# Designing a nanobody against an H-type lectin domain

The surface this nanobody covers is a patch of loops, with a mix of charged, polar and hydrophobic side chains, on an H-type lectin domain-containing protein from a Pseudomonadota bacterium. All structures and outcomes here are model predictions, and experiments might show something different.

Target sequence: MTRVRASATTTALAASLVVKADRGTLYGLTGYNNRSSSQFIQIHDASSLPADAAVPTIVFQVPATSPFSLDYNEGREFQVGIVVSNSSTAATKTIGSADCWFDVQYI

Starting nanobody: QVQLVESGGGLVQAGGSLRLSCAASGFTSPIDSMYWYRQAPGKEREWVAAIRMDDGYAEYADSVKGRFTISRDNAKNTVYLQMNSLKPEDTAVYYCYVPDDDEYWGQGTQVTVSA

Residues are numbered sequentially along each chain, without an antibody numbering scheme. Every change is to the binder, and each step is made from and compared with the best design so far.

## CDR3 and the neighbouring loops

What happens when CDR3 receives P99R, D100S and E103L?

Result: The nanobody is predicted to bind better, and all three changes carry forward. Arg99 rests against target Thr94, as the proline did. The binder's two acids only grazed the target, and their replacements make no lasting contact, while its Tyr35 loses a hydrogen bond to the backbone of target Ile95. The contacts do not explain the gain, though a less negative loop may suit a site containing target Asp52.

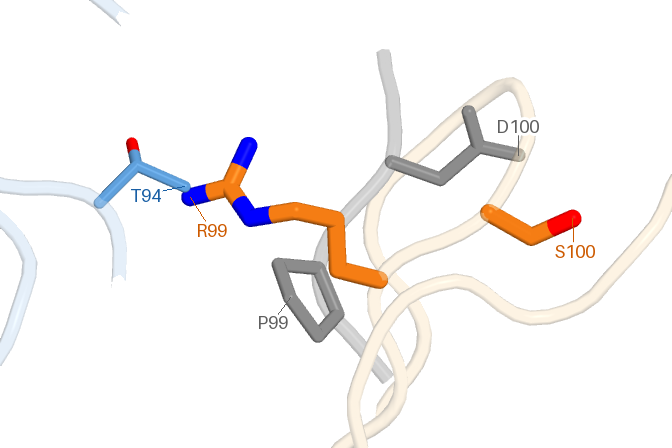
P99R and D100S near target Thr94, with old side chains in gray, new ones in orange and target residues in blue. Each close-up shows one of several predicted models, with close polar atoms joined by dashes; the description keeps to bonds found in a majority of the models.

How does the design fare with S33R and Y35F in CDR1, plus I51P in CDR2?

Result: Predicted affinity is far lower. No reliable binding arrangement emerges. Phenylalanine lacks the hydroxyl that binder Tyr35 offered to target Asp52. Binder Ser33 and Ile51 only brushed target Ile95, but arginine adds bulk and proline could distort the backbone.

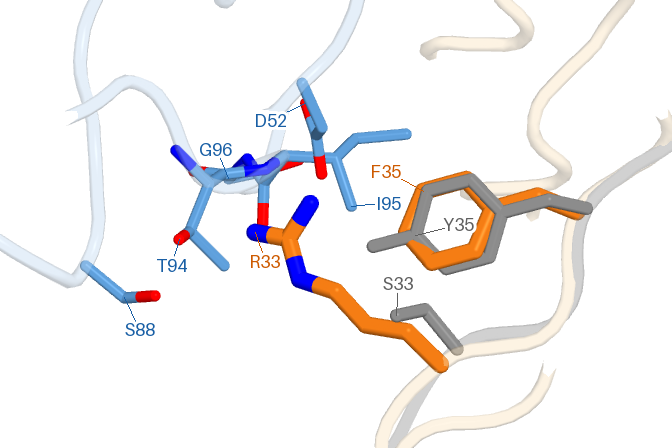
Y35F and S33R, overlaid on the earlier pose near target Asp52 and Ile95.

What do D55V and Y57S do in CDR2?

Result: They are expected to reduce affinity sharply. The model cannot place this variant with confidence. Binder Asp55 hydrogen-bonded to target Ser97, which valine's side chain cannot do. Binder Tyr57 covered target Ala15, Ile95 and Ala98, probably too much surface for serine to reach.

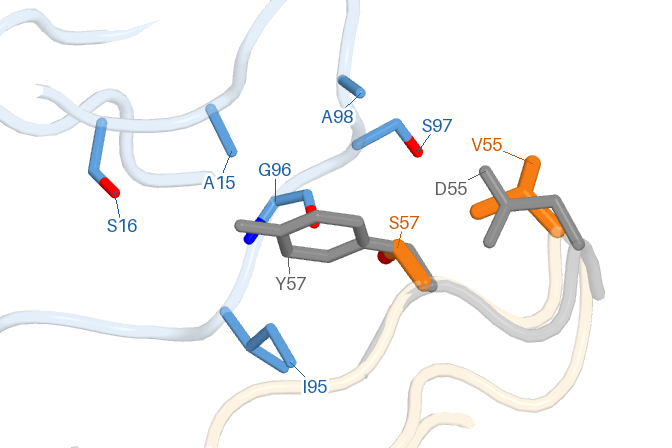
Y57S and D55V, overlaid on the earlier pose near target Ala15, Ile95, Ser97 and Ala98.

And two threonines in CDR2, I51T and E59T?

Result: This is a much poorer predicted binder. Its position on the target is uncertain. Although close to the like-charged target Asp52, binder Glu59 formed a salt bridge with target Lys93 and lay against Leu49 and Ile95. Threonine has neither its charge nor its reach, and at position 51 it may also disturb the binder's own packing.

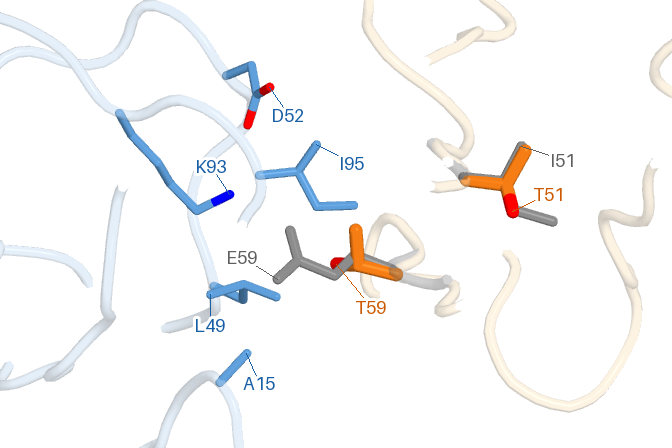
E59T and I51T, overlaid on the earlier pose near target Leu49, Lys93 and Ile95.

What follows from S29G in CDR1, with the CDR3 reversions R99P and L103E?

Result: The variant is predicted to bind worse. Binder position 99 still touches target Thr94, and positions 29 and 103 still make no regular contact. The pose shifts, however: binder Arg52 and Asp55 lose their hydrogen bonds to target Ser97, while binder Asp32 bonds to that serine and pairs with target Arg35. CDR3 may therefore influence how the other loops sit.

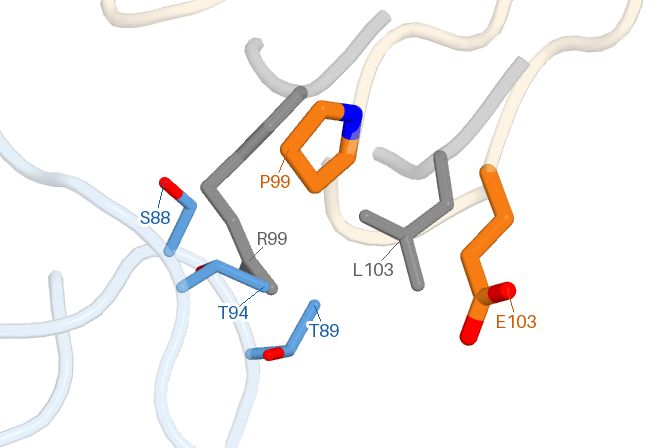
R99P and L103E near target Ser88, Thr89 and Thr94.

## The surface around target Asp52 and Ile95

How do A50Y and E59N in CDR2 affect the design?

Result: Predicted affinity falls steeply. No dependable pose is found. Binder Ala50 sat just at the edge of target Ile95, where a tyrosine may not fit, and neutral asparagine cannot keep binder Glu59's salt bridge to target Lys93.

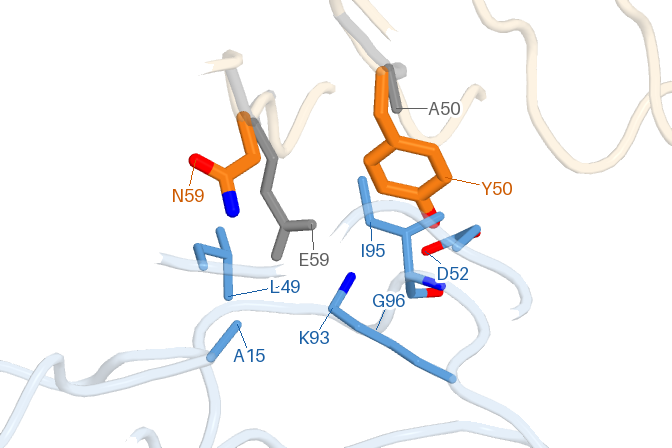
E59N and A50Y, overlaid on the earlier pose near target Leu49, Lys93 and Ile95.

What about Y35L in CDR1, together with the reversion S100D in CDR3?

Result: The pair is expected to enhance affinity greatly, and both changes carry forward. Binder Leu35 gives up the tyrosine's hydrogen bond to target Asp52 but still presses against it. The framework now joins in: binder Tyr37 hydrogen-bonds to that aspartate, and both Tyr37 and Trp47 contact it. In this design, binder Arg99 also forms a salt bridge with it.

Binder Glu59 is no longer close to that acid, although binder Arg52 loses its hydrogen bond to target Ser97. The smaller leucine plausibly lets the aspartate settle among better partners. Binder position 100 makes no lasting contact either way, but its share of the gain is not isolated.

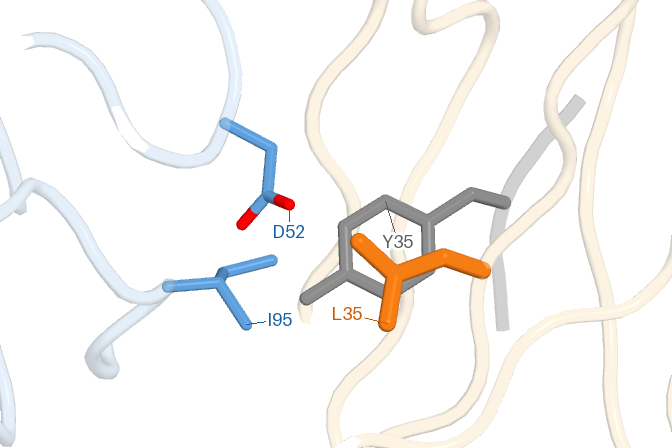
Y35L near target Asp52 and Ile95.

Where do L35N in CDR1 and E59Y in CDR2 lead?

Result: The combination is predicted to be very damaging. The docking becomes uncertain. Asparagine puts a polar group where binder Leu35 lay against target Asp52, and tyrosine replaces the charge that paired with target Lys93 with a bulky ring.

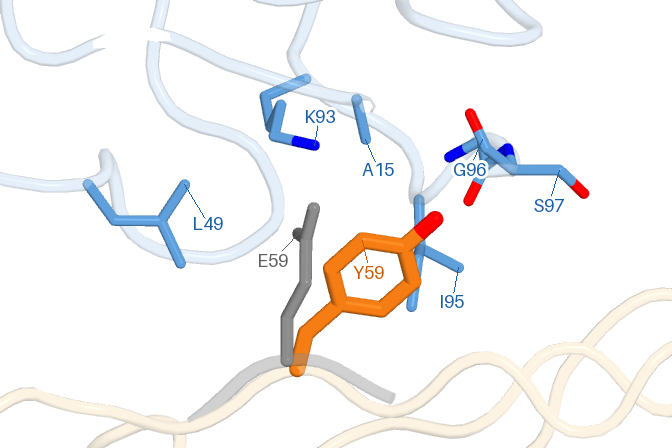
E59Y, overlaid on the earlier pose near target Leu49, Lys93 and Ile95.

How does CDR2 respond to Y57L and E59Q?

Result: The variant is predicted to bind far worse. It has no convincing pose. Binder Tyr57 spread over target Ala15 and the stretch from Ile95 to Ala98, which leucine is unlikely to match. Glutamine keeps binder Glu59's length but not its charge, so these seemingly mild changes may weaken two anchors at once.

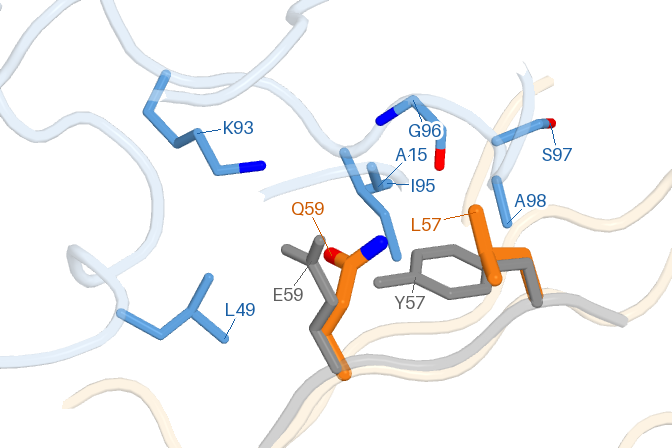
Y57L and E59Q, overlaid on the earlier pose near target Ala15, Lys93, Ile95 and Ala98.

What is the effect of D55L in CDR2 with Y97E at the base of CDR3?

Result: Expected affinity is much lower. The model settles on no trustworthy arrangement. Leucine cannot reproduce binder Asp55's hydrogen bond to target Ser97. Binder Tyr97 only skimmed target Asp52, but a glutamate there could repel it.

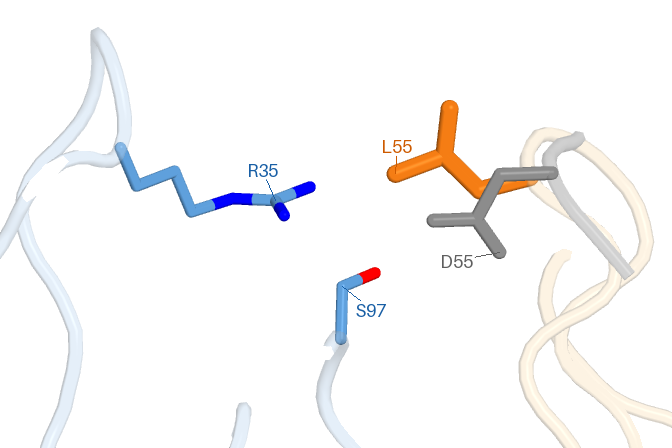
D55L, overlaid on the earlier pose near target Arg35 and Ser97.

Suppose L35Y and R99P restore two starting residues, while CDR2 takes D54E?

Result: This makes a far poorer predicted binder. It adopts a different pose, in which binder Tyr35 again hydrogen-bonds to target Asp52 and the backbone of Ile95. Binder Pro99 merely leans on target Thr94, losing arginine's hydrogen bond there and its salt bridge to target Asp52. Binder position 54 moves from grazing target Arg35 to grazing Ser97 and Ala98. The tyrosine's regained bonds do not appear to compensate.

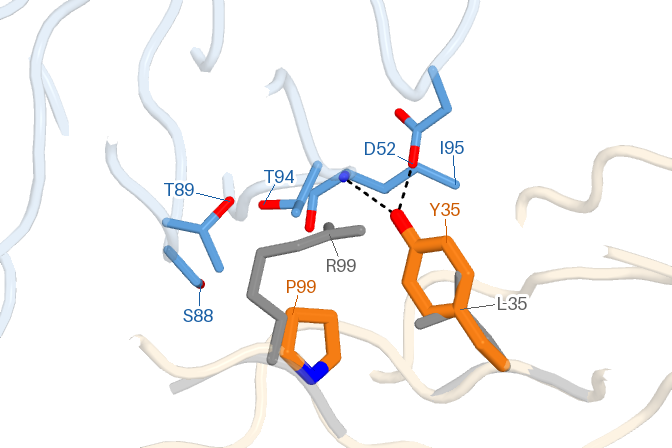
R99P and L35Y near target Asp52, Thr94 and Ile95.

What if all three CDRs change, through L35T, Y57M and Y97L?

Result: A large drop in affinity is predicted. Binder Thr35 hardly reaches target Asp52, and binder Leu97 loses tyrosine's faint contact with it. Binder Tyr37 now bonds to that aspartate's backbone instead of its side chain. Binder Met57 keeps target Ile95 and Ser97 but lets go of Ala15, Gly96 and Ala98. Despite new contacts from binder Trp47 to target Pro50 and binder Arg52 to the backbone of target Ile95, the fit seems looser.

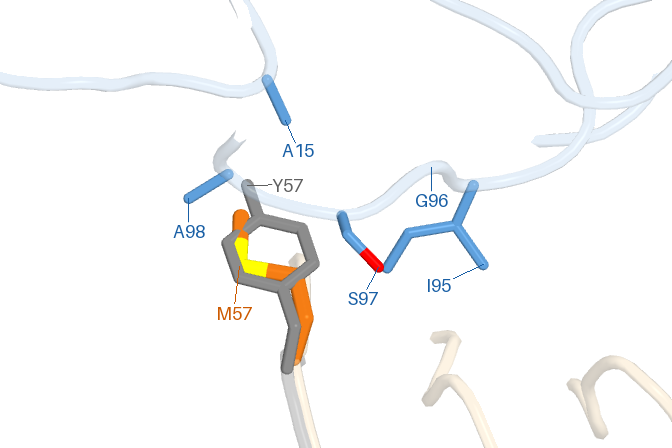
Y57M near target Ala15 and the stretch from Ile95 to Ala98.

## The tip of CDR2 and the adjoining CDR1

What comes of remodelling the CDR2 tip with R52D, D54S and D55N?

Result: The design is expected to bind much worse. Binder Arg52 lay on target Ile95 and Gly96, uncomfortably near the positive target Arg35. Aspartate removes that repulsion but scarcely reaches the surface. Binder Ser54 loses a marginal contact with the same arginine, while Asn55 keeps the hydrogen bond to target Ser97. Lost packing may contribute, but the three changes cannot be separated.

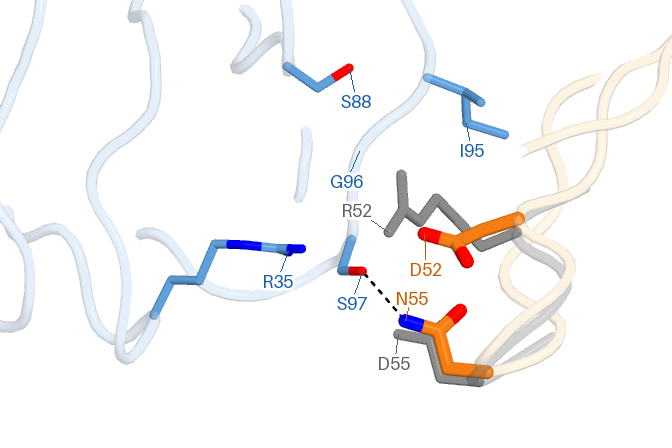
R52D and D55N near target Arg35, Ile95, Gly96 and Ser97.

How about S33E in CDR1 and R52K in CDR2?

Result: Computed affinity is far lower. The binder's placement is unresolved. Lysine retains the positive charge that sat near target Arg35 and may pack differently on target Ile95 and Gly96. Glutamate brings size and charge to a spot where binder Ser33 only brushed target Ile95.

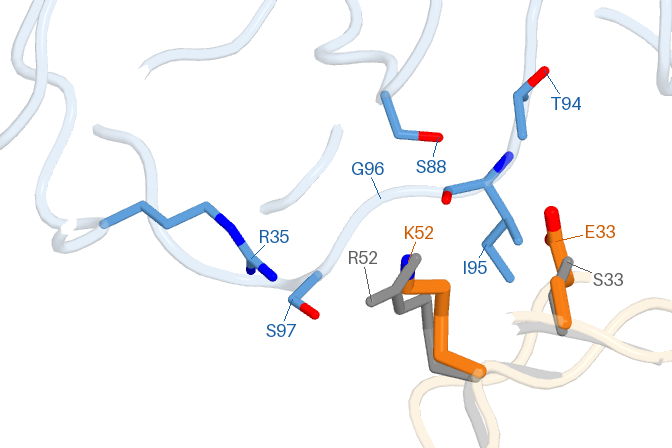
R52K and S33E, overlaid on the earlier pose near target Arg35, Ile95 and Gly96.

What happens with R52S, D54E and A58G, all in CDR2?

Result: The set is predicted to be tolerated, with about the same affinity, and is not carried forward. Binder Ser52 trades arginine's packing and charge repulsion for a hydrogen bond to target Ser97. The longer binder Glu54 reaches target Arg35 for a salt bridge, and Gly58 remains peripheral. Binder Asp55 gains contact with target Ser97 and a backbone hydrogen bond to Ala98, while binder Tyr57 loses target Gly96. Arginine at binder position 52 thus seems replaceable when other contacts compensate.

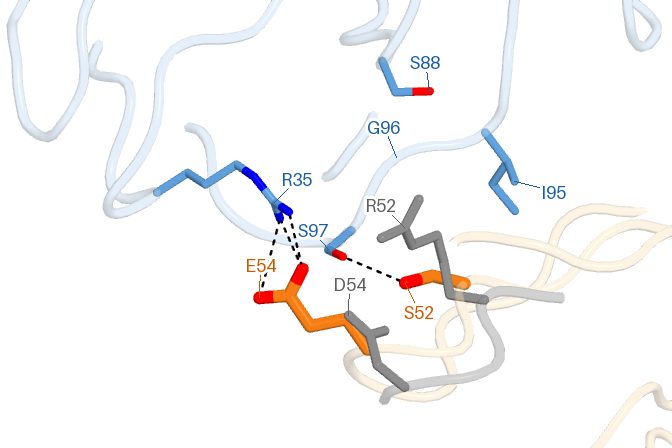
R52S and D54E near target Arg35, Gly96 and Ser97.

And R52Q combined with E59S in the same loop?

Result: Binding is predicted to be much worse. No pose is well supported. Glutamine removes binder Arg52's unfavourable charge near target Arg35, but serine cannot form binder Glu59's salt bridge to target Lys93 and offers little to Leu49 or Ile95.

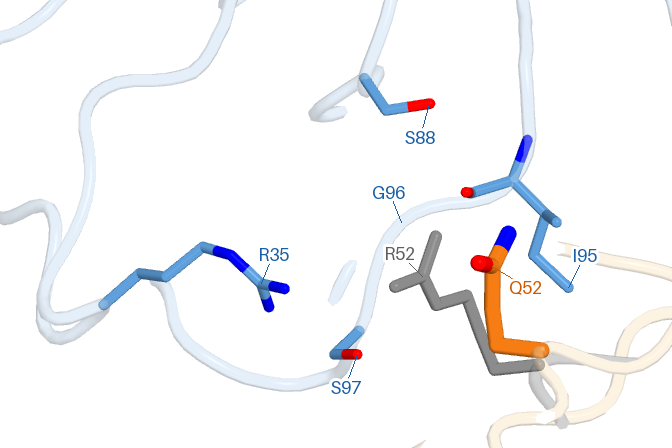
R52Q, overlaid on the earlier pose near target Arg35, Ile95 and Gly96.

How do S33D and L35F in CDR1 work with D54I in CDR2?

Result: Together they are expected to reduce affinity severely. The predicted complex is unreliable. Phenylalanine may crowd target Asp52 where binder Leu35 fitted. The other changes add a charge near target Ile95 and remove an acid near target Arg35, so the cause is unclear.

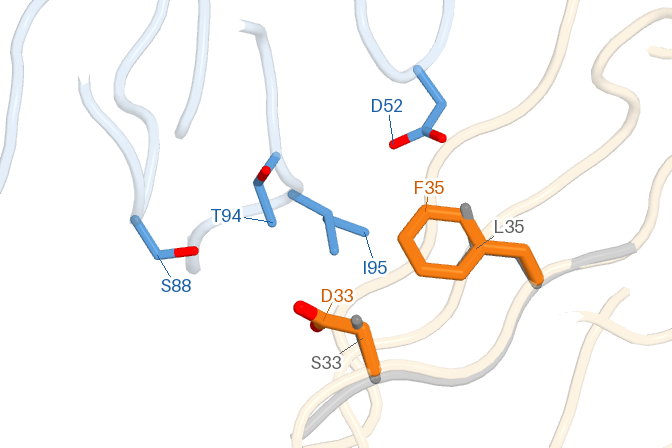
L35F and S33D, overlaid on the earlier pose near target Asp52 and Ile95.

What do S29G and S33G in CDR1 do alongside R99P in CDR3?

Result: Predicted affinity drops a long way. The model finds no secure pose. The binder's two serines had little or no target contact, though glycines could loosen their loop. Proline can supply neither binder Arg99's salt bridge to target Asp52 nor its hydrogen bond to Thr94.

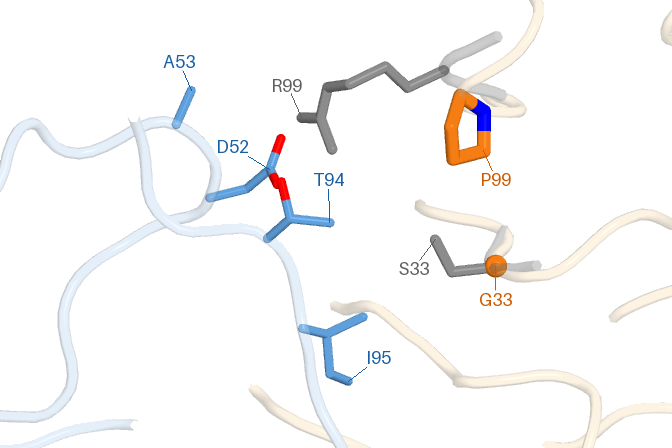
R99P and S33G, overlaid on the earlier pose near target Asp52, Thr94 and Ile95.

## What this target wants from a binder

The best design overall comes from the Y35L and S100D step and differs from the start by Y35L, P99R and E103L. It is predicted to bind far better than the starting nanobody, with a confidently modelled interface.

Final nanobody: QVQLVESGGGLVQAGGSLRLSCAASGFTSPIDSMLWYRQAPGKEREWVAAIRMDDGYAEYADSVKGRFTISRDNAKNTVYLQMNSLKPEDTAVYYCYVRDDDLYWGQGTQVTVSA

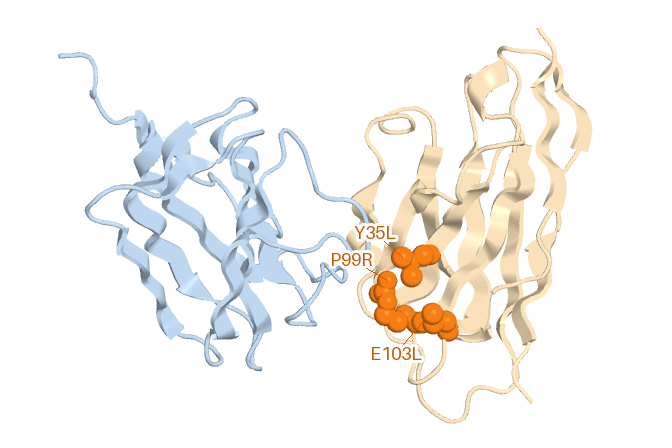
The final complex, with the target in pale blue, the binder in pale orange and the side chains that differ from the start as orange spheres.

Every step combines changes, so preferences at single positions are inferences. Around target Asp52, the predictions favor a medium-sized hydrophobic residue, leucine, at binder position 35, with Tyr37 donating a hydrogen bond, Trp47 packing alongside and Arg99 supplying a positive charge. Binder Asp62 adds a hydrogen bond to target Ser48 nearby.

Around target Ile95, they favor a small residue at binder position 50, a broad aromatic ring at 57 and a long acid at 59 that reaches target Lys93. Binder position 55 is best kept able to hydrogen-bond to target Ser97. There is some freedom at binder positions 52 and 54, where serine and glutamate, accompanied by Gly58, do about as well as arginine and aspartate.

The predictions argue against replacing binder Tyr57 or Glu59, returning to proline at 99, putting hydrophobic residues at 55, or adding charge at 33. Above all, they favor a binder that surrounds target Asp52 with complementary partners while keeping the Ile95 loop covered.